The target was a DUF2185 domain-containing protein from Burkholderiaceae, possibly just one domain of it: MRGWSFKDPMNTAVIANRKIIFEHAWISYVSHDSDDGAWQFHSNQPEPIAESDAVVVSLKKIVDLDSTVLYLSDLPMGWHAWRDFPDAPWQKAEMR

The starting binder was a nanobody (VHH): EVQLVESGGGLVQAGGSLRLSCVASGISLDDSGLAWYRQPPGNERDWVATILQTYTSYADSVKGRFTVSRDNAKNTLYLQMNSLEPEDTATYYCWDGDDDIWGQGTLVTVSS

Modelled complex:
């Protein structure tokens, strides 16, 4: 297993779509929000997330579910990442 | 061997208060995202509150009335429920998101 490469501690609270946590959906979209530094994890496509669709877990939980997220540890605040299928490399860009 | 055991449920009149406890074993409370969920009779399990380190958050329906907290010495998660309403009637569960473990639940019934 890769070492912990995030600057954020393992127990950092992050937001994930409930499908990732409860329905084992794969992670297709990640954002590192500019205004508060929050990490968000989504499946299939980025959509406005409703409170009922959001689950808060540790960052470690996300990495345990999908270690490819470790490749995003250097994603700056204000950036996001996406990919078209589970094993694809991450594409990264600054959010407008 | 993570175990979560809820207690403190019961019958209470509207406007009343209850404190629920969730005693954990096999984990450190600081290392896991812990949450309270509730399942009203005949309905889906709904999120209530989350605590992880200093982070806390609440569903809009309970904000200002419910407080989540923990006592690390007792390895116990608490949910203080004030100003209870009949709509708060549900089985309440604690959840360890990192290990995906649920407690058995404790029933809260709020009468009008």

Residues are numbered sequentially along each chain, not by an antibody scheme. All structures and binding changes here were computed, not observed.

The site combined strand residues A13, V55, V56, V57 and S58, helix residues I21, F22, E51 and K61, and loop residues N11 and T12. The binder's CDR1 reached target N11, its CDR2 lay over A13 and the V56 to S58 stretch, and its CDR3 met I21, F22, V55, S58 and K61. Framework tryptophans W47 and W102 rested against target E51 and F22, respectively.

## Position 56

Swapping T to I at position 56, in CDR2, gave a large predicted gain. Neither residue kept up contact with the target, but binder D98 now leaned on target S58 and made a backbone hydrogen bond to K61. Isoleucine may have helped indirectly by settling the binder's own structure. This mutant became the working design.

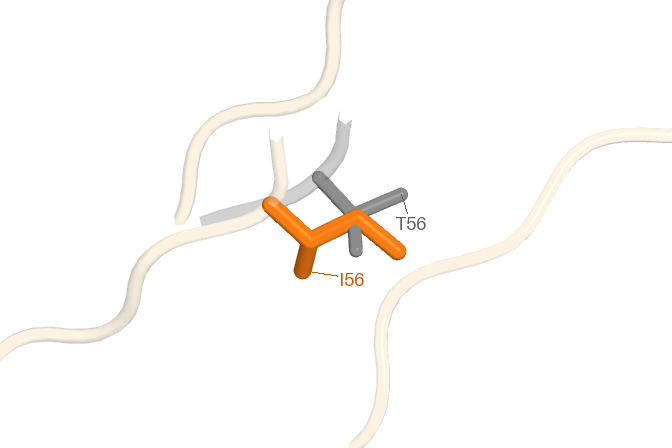
T to I at position 56, with the old side chain gray, the new one orange, and no target residue (blue in these close-ups) near enough to draw. Here and below, any dashes link polar atoms that lie close in one sampled model; the description keeps to bonds found in a majority of the models.

## Positions 30, 52 and 55

Combining D to Q at position 30, L to F at 52 and Y to T at 55 brought a large predicted loss. The mutant could not be placed reliably on the target. D30's backbone had bonded to target N11, L52 had covered A13 and V56 through S58, and Y55 had lain against A13 and V56. Reshaping that hydrophobic cover may have hurt, though no swap was isolated.

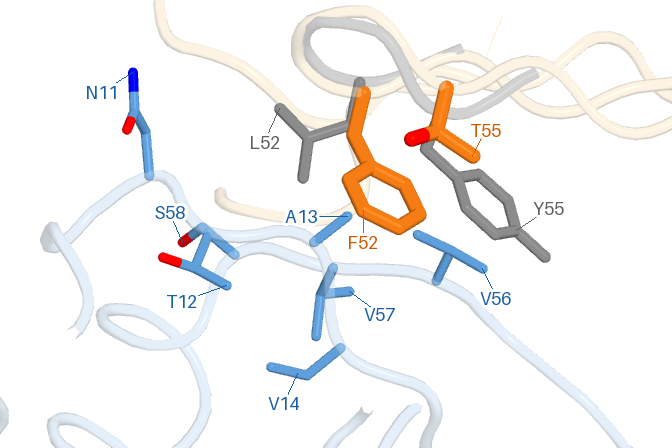
L to F at 52 and Y to T at 55, laid onto the earlier pose beside target A13 and V56 through S58.

## Position 97

With G to Q at position 97, in CDR3, the mutant was expected to be a weaker binder. Glycine had only grazed target V57 and K61, whereas glutamine pressed against V57 and hydrogen-bonded to S58 and K61. However, the pose moved. New contacts included a salt bridge from binder E44 to target R18, but D30 and D31 lost target N11, and L52 lost V57. Making room for the side chain apparently cost more than it returned.

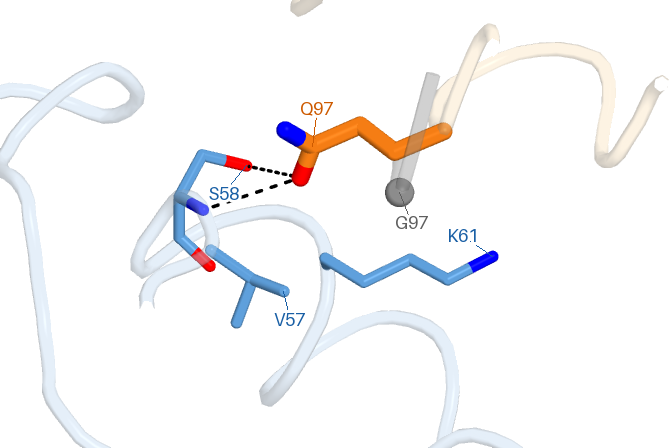
G to Q at position 97, with target V57, S58 and K61.

## Histidine at 55

A large predicted loss followed Y to H at position 55, and no dependable pose emerged. Histidine is smaller and more polar than tyrosine, so it probably covered the nonpolar side chains of target A13 and V56 less well.

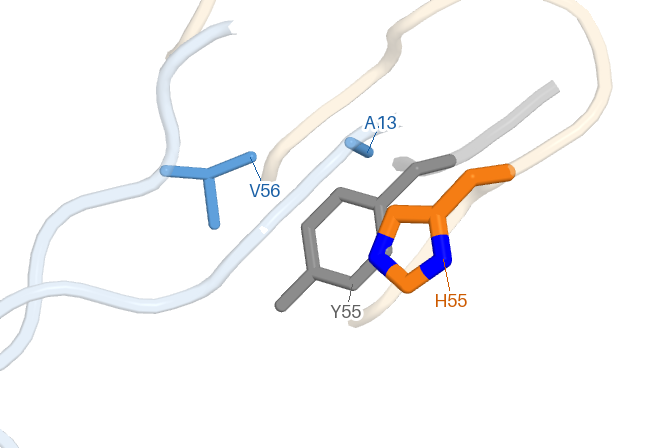
Y to H at position 55, with target A13 and V56.

## Glutamate at 55

The mutant with Y to E at position 55 was expected to be a much weaker binder. Its placement was uncertain too. A carboxylate is costly to strip of water, and target A13 and V56, where the ring had rested, offered no compensating charge.

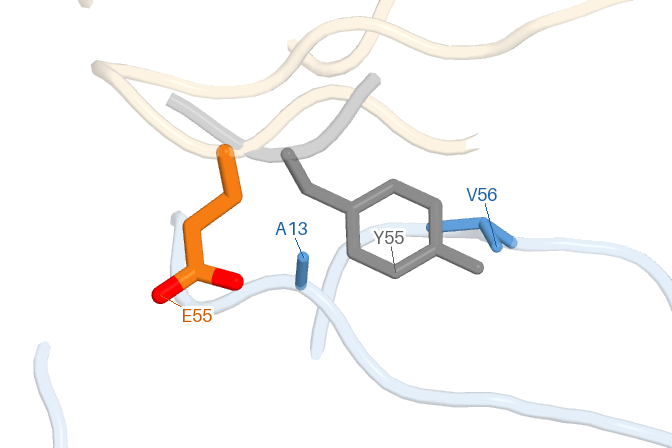
Y to E at position 55, with target A13 and V56.

## Positions 52, 55 and 59

Together, L to S at position 52, Y to F at 55 and A to G at 59 produced a large predicted loss. No convincing complex was found. Serine would remove much of L52's cover over the target's strands, phenylalanine lacks Y55's hydroxyl, and glycine could loosen the backbone where A59 had brushed target E51. Their separate effects remained unknown.

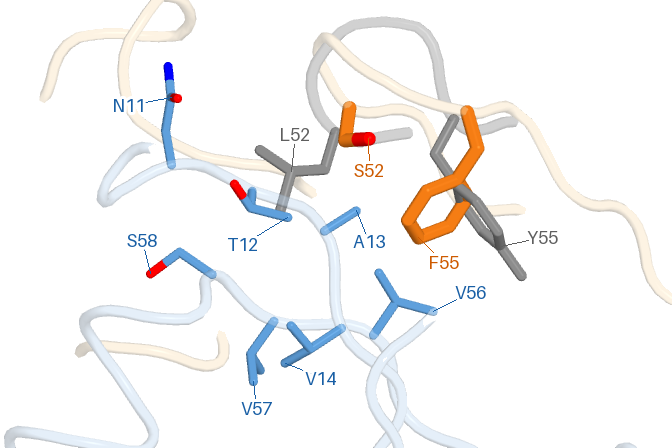
L to S at 52 and Y to F at 55, laid onto the earlier pose beside target A13 and V56 through S58.

## Positions 31, 33 and 53

Swapping D to R at position 31, G to K at 33 and Q to E at 53 was expected to make a far weaker binder. The pose was left unresolved. D31 had hydrogen-bonded to target N11, Q53 had leaned on it, and G33 had just reached V56 and V57. A long, charged lysine beside those valines was one plausible problem, but all three swaps changed the charge.

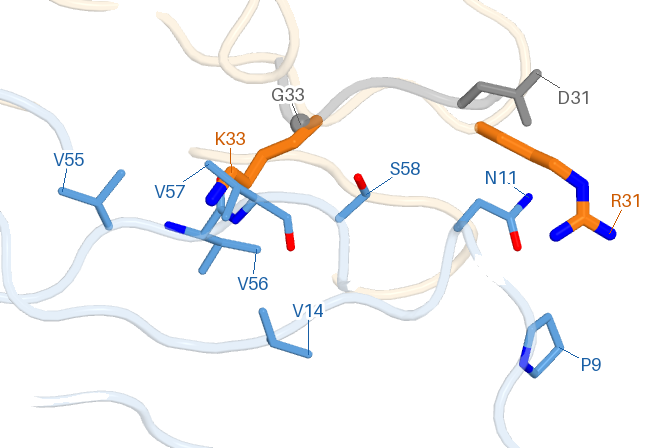
G to K at 33 and D to R at 31, laid onto the earlier pose near target N11, V56 and V57.

## Position 98

D to S at position 98, in CDR3, caused a large predicted loss. Aspartate had hydrogen-bonded to the side chain and backbone of target S58, and had met K61 through packing and a backbone bond. The serine mutant had no trustworthy pose. Serine likely lacked the reach, and perhaps the negative charge, that suited this spot beside a lysine.

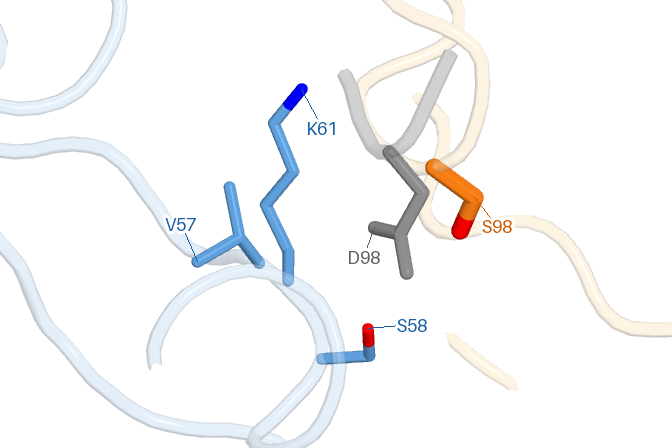
D to S at position 98, with target V57, S58 and K61.

## Positions 52, 97 and 98

The mutant carrying L to V at position 52, G to N at 97 and D to N at 98 was expected to bind much more weakly. The shorter valine kept target A13 and S58 but lost V56 and V57. N97 bonded to S58 and K61 much as glutamine had, while N98 retained only a hydrogen bond to S58. The new contacts evidently did not offset the losses, though no single swap could be blamed.

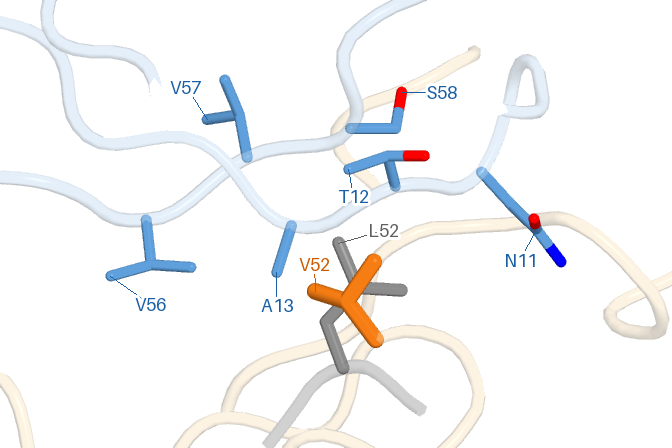
L to V at position 52, with target A13 and V56 through S58.

## Positions 30, 31 and 52

A large predicted loss came from D to S at both positions 30 and 31, with L to Y at 52. No pose was credible. Both aspartates had bonded to target N11, D30 through its backbone. Tyrosine may have been too bulky for leucine's place against A13 and V56 through S58, but the serines could also have contributed.

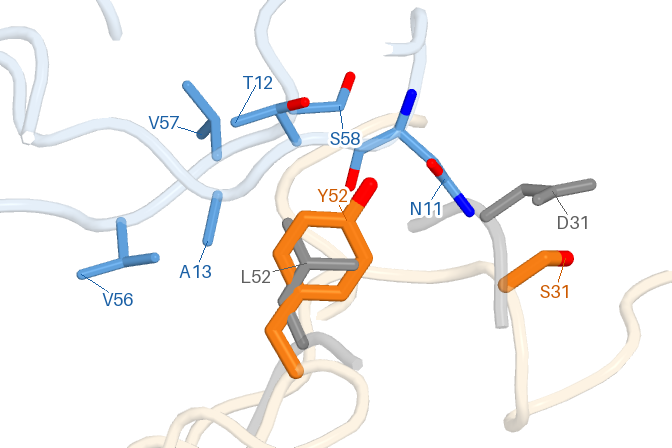
L to Y at 52 and D to S at 31, with target N11, A13 and V56 through S58.

## Positions 53, 55 and 58

Swapping Q to T at position 53, Y to W at 55 and Y to E at 58 led to a large predicted loss. The binding position became unclear. Tryptophan may have fitted poorly where Y55 met target A13 and V56, and glutamate put a like charge where Y58 had skimmed target E51. Threonine also replaced a contact with N11, so the cause stayed open.

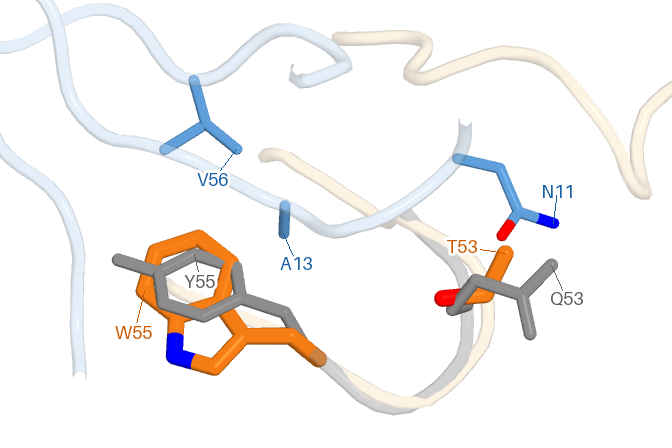
Y to W at 55 and Q to T at 53, laid onto the earlier pose near target N11, A13 and V56.

## Alanine at 53

With Q to A at position 53, in CDR2, the mutant was expected to be a stronger binder. Glutamine had leaned on target N11, which alanine scarcely reached. Binder L52 now met N11, W95 reached V57, and G97 made a backbone bond to K61, although D30 and D31 lost their bonds to N11 and D98 its bond to the S58 backbone. The smaller residue may have let the binder seat better. This became the working design.

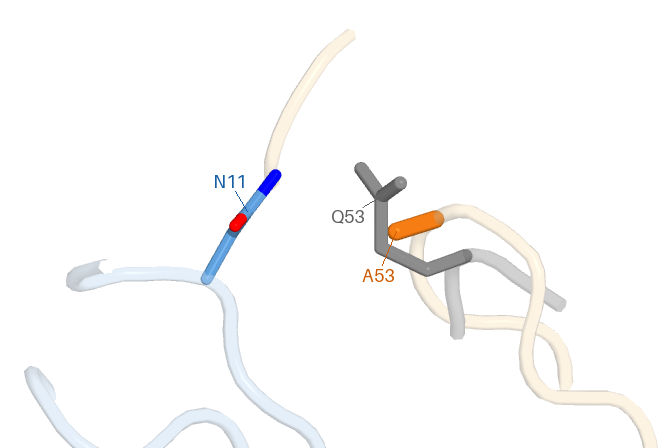
Q to A at position 53, with target N11.

## Valine at 53

A to V at position 53 gave a predicted loss. Valine restored packing against target N11, and binder D31 again bonded to it, so the contacts alone did not explain the result. Alanine's advantage over both valine and glutamine suggested that bulk here was unhelpful.

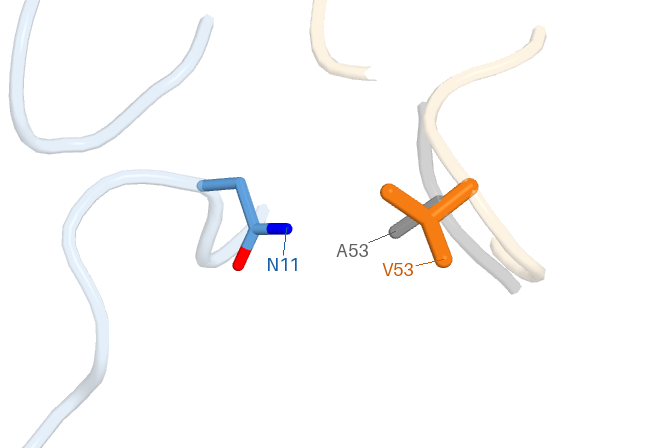
A to V at position 53, with target N11.

## Tyrosine at 97

G to Y at position 97 was expected to yield a far weaker binder. Glycine's backbone had bonded to target K61, whereas the mutant found no reliable placement. As with glutamine, the likely trouble was limited room, or a backbone shape that favors glycine.

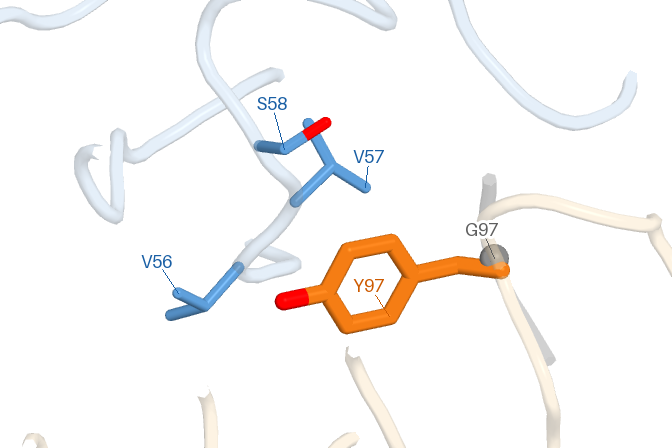
G to Y at position 97, with target V56, V57 and S58.

## Positions 30, 54 and 100

Combining D to Y at position 30, T to D at 54 and D to S at 100 delivered a predicted gain. Y30 lightly touched target N11, while position 54 had no lasting target contact before or after. In CDR3, S100 hydrogen-bonded to target K61, which aspartate had only grazed, and binder D31 regained its bond to N11. These bonds may have helped, but credit belonged to the set. All three swaps entered the working design.

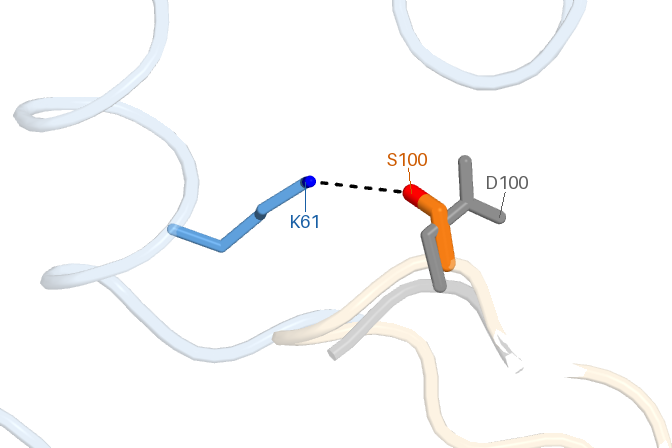
D to S at position 100, with target K61.

## Position 32

S to D at position 32, in CDR1, resulted in a predicted loss. Neither residue held a target contact. Binder D99 gained packing against target F22, but the bonds from D98 to target S58 and from S100 to K61 disappeared, suggesting an indirect disturbance of CDR3.

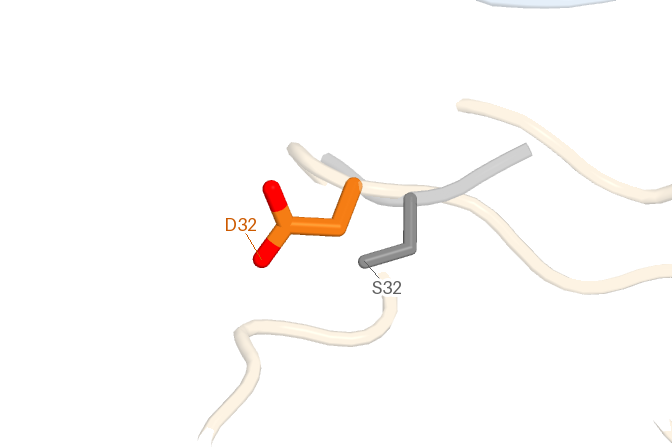
S to D at position 32, with no target residue near enough to draw.

## Positions 30, 52 and 59

With Y to R at position 30, L to R at 52 and A to Y at 59, the mutant was expected to be a much weaker binder. It could not be positioned with confidence. Y30 and A59 had only skirted target N11 and E51, whereas L52 had sat against A13, V57 and S58. A charge on that largely nonpolar patch was a plausible but unisolated cause.

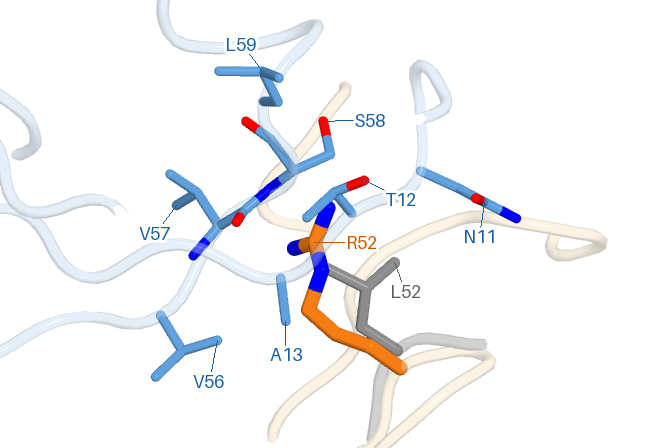
L to R at position 52, laid onto the earlier pose beside target A13, V57 and S58.

## Position 28

S to D at position 28, in CDR1, left predicted binding essentially unchanged. Neither side chain engaged the target consistently, which probably explained the indifference. The swap was not kept.

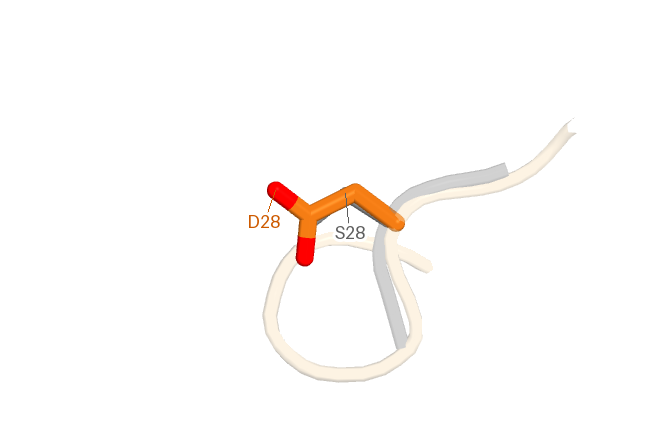
S to D at position 28, with no target residue near enough to draw.

## The design and its target

The best design carried D to Y at position 30, Q to A at 53, T to D at 54, T to I at 56 and D to S at 100. It had a confidently modelled interface and was expected to be a far stronger binder than the start.

Its sequence was: EVQLVESGGGLVQAGGSLRLSCVASGISLYDSGLAWYRQPPGNERDWVATILADYISYADSVKGRFTVSRDNAKNTLYLQMNSLEPEDTATYYCWDGDDSIWGQGTLVTVSS

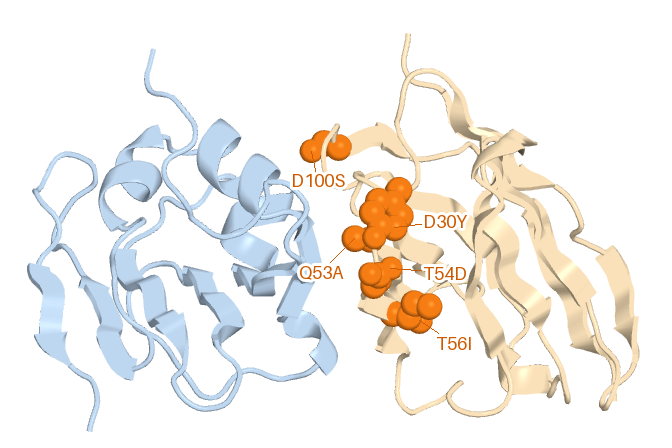
The final complex, with the target pale blue, the binder pale orange and side chains that differ from the start as orange spheres.

The predictions favored hydrophobic cover over the target's strands. Binder Y55 lay against A13 and V56, and L52 against A13, V57 and S58, although leucine was only ever replaced alongside other swaps. Binder W95 covered I21, F22, V55 and V57, supported by W102 at F22, T50 at V56 and W47 at E51, none of which was varied.

At the polar edges, the predictions favored aspartate at binder position 98 for target S58 and glycine at 97 beside K61, with S100 and D31 supplying hydrogen bonds to K61 and N11. They also favored a small alanine at 53 and isoleucine at 56, away from the contact surface. They argued against histidine or glutamate at 55, bulky side chains at 97, serine at 98 and aspartate at 32, and against assuming that extra contacts meant a stronger binder.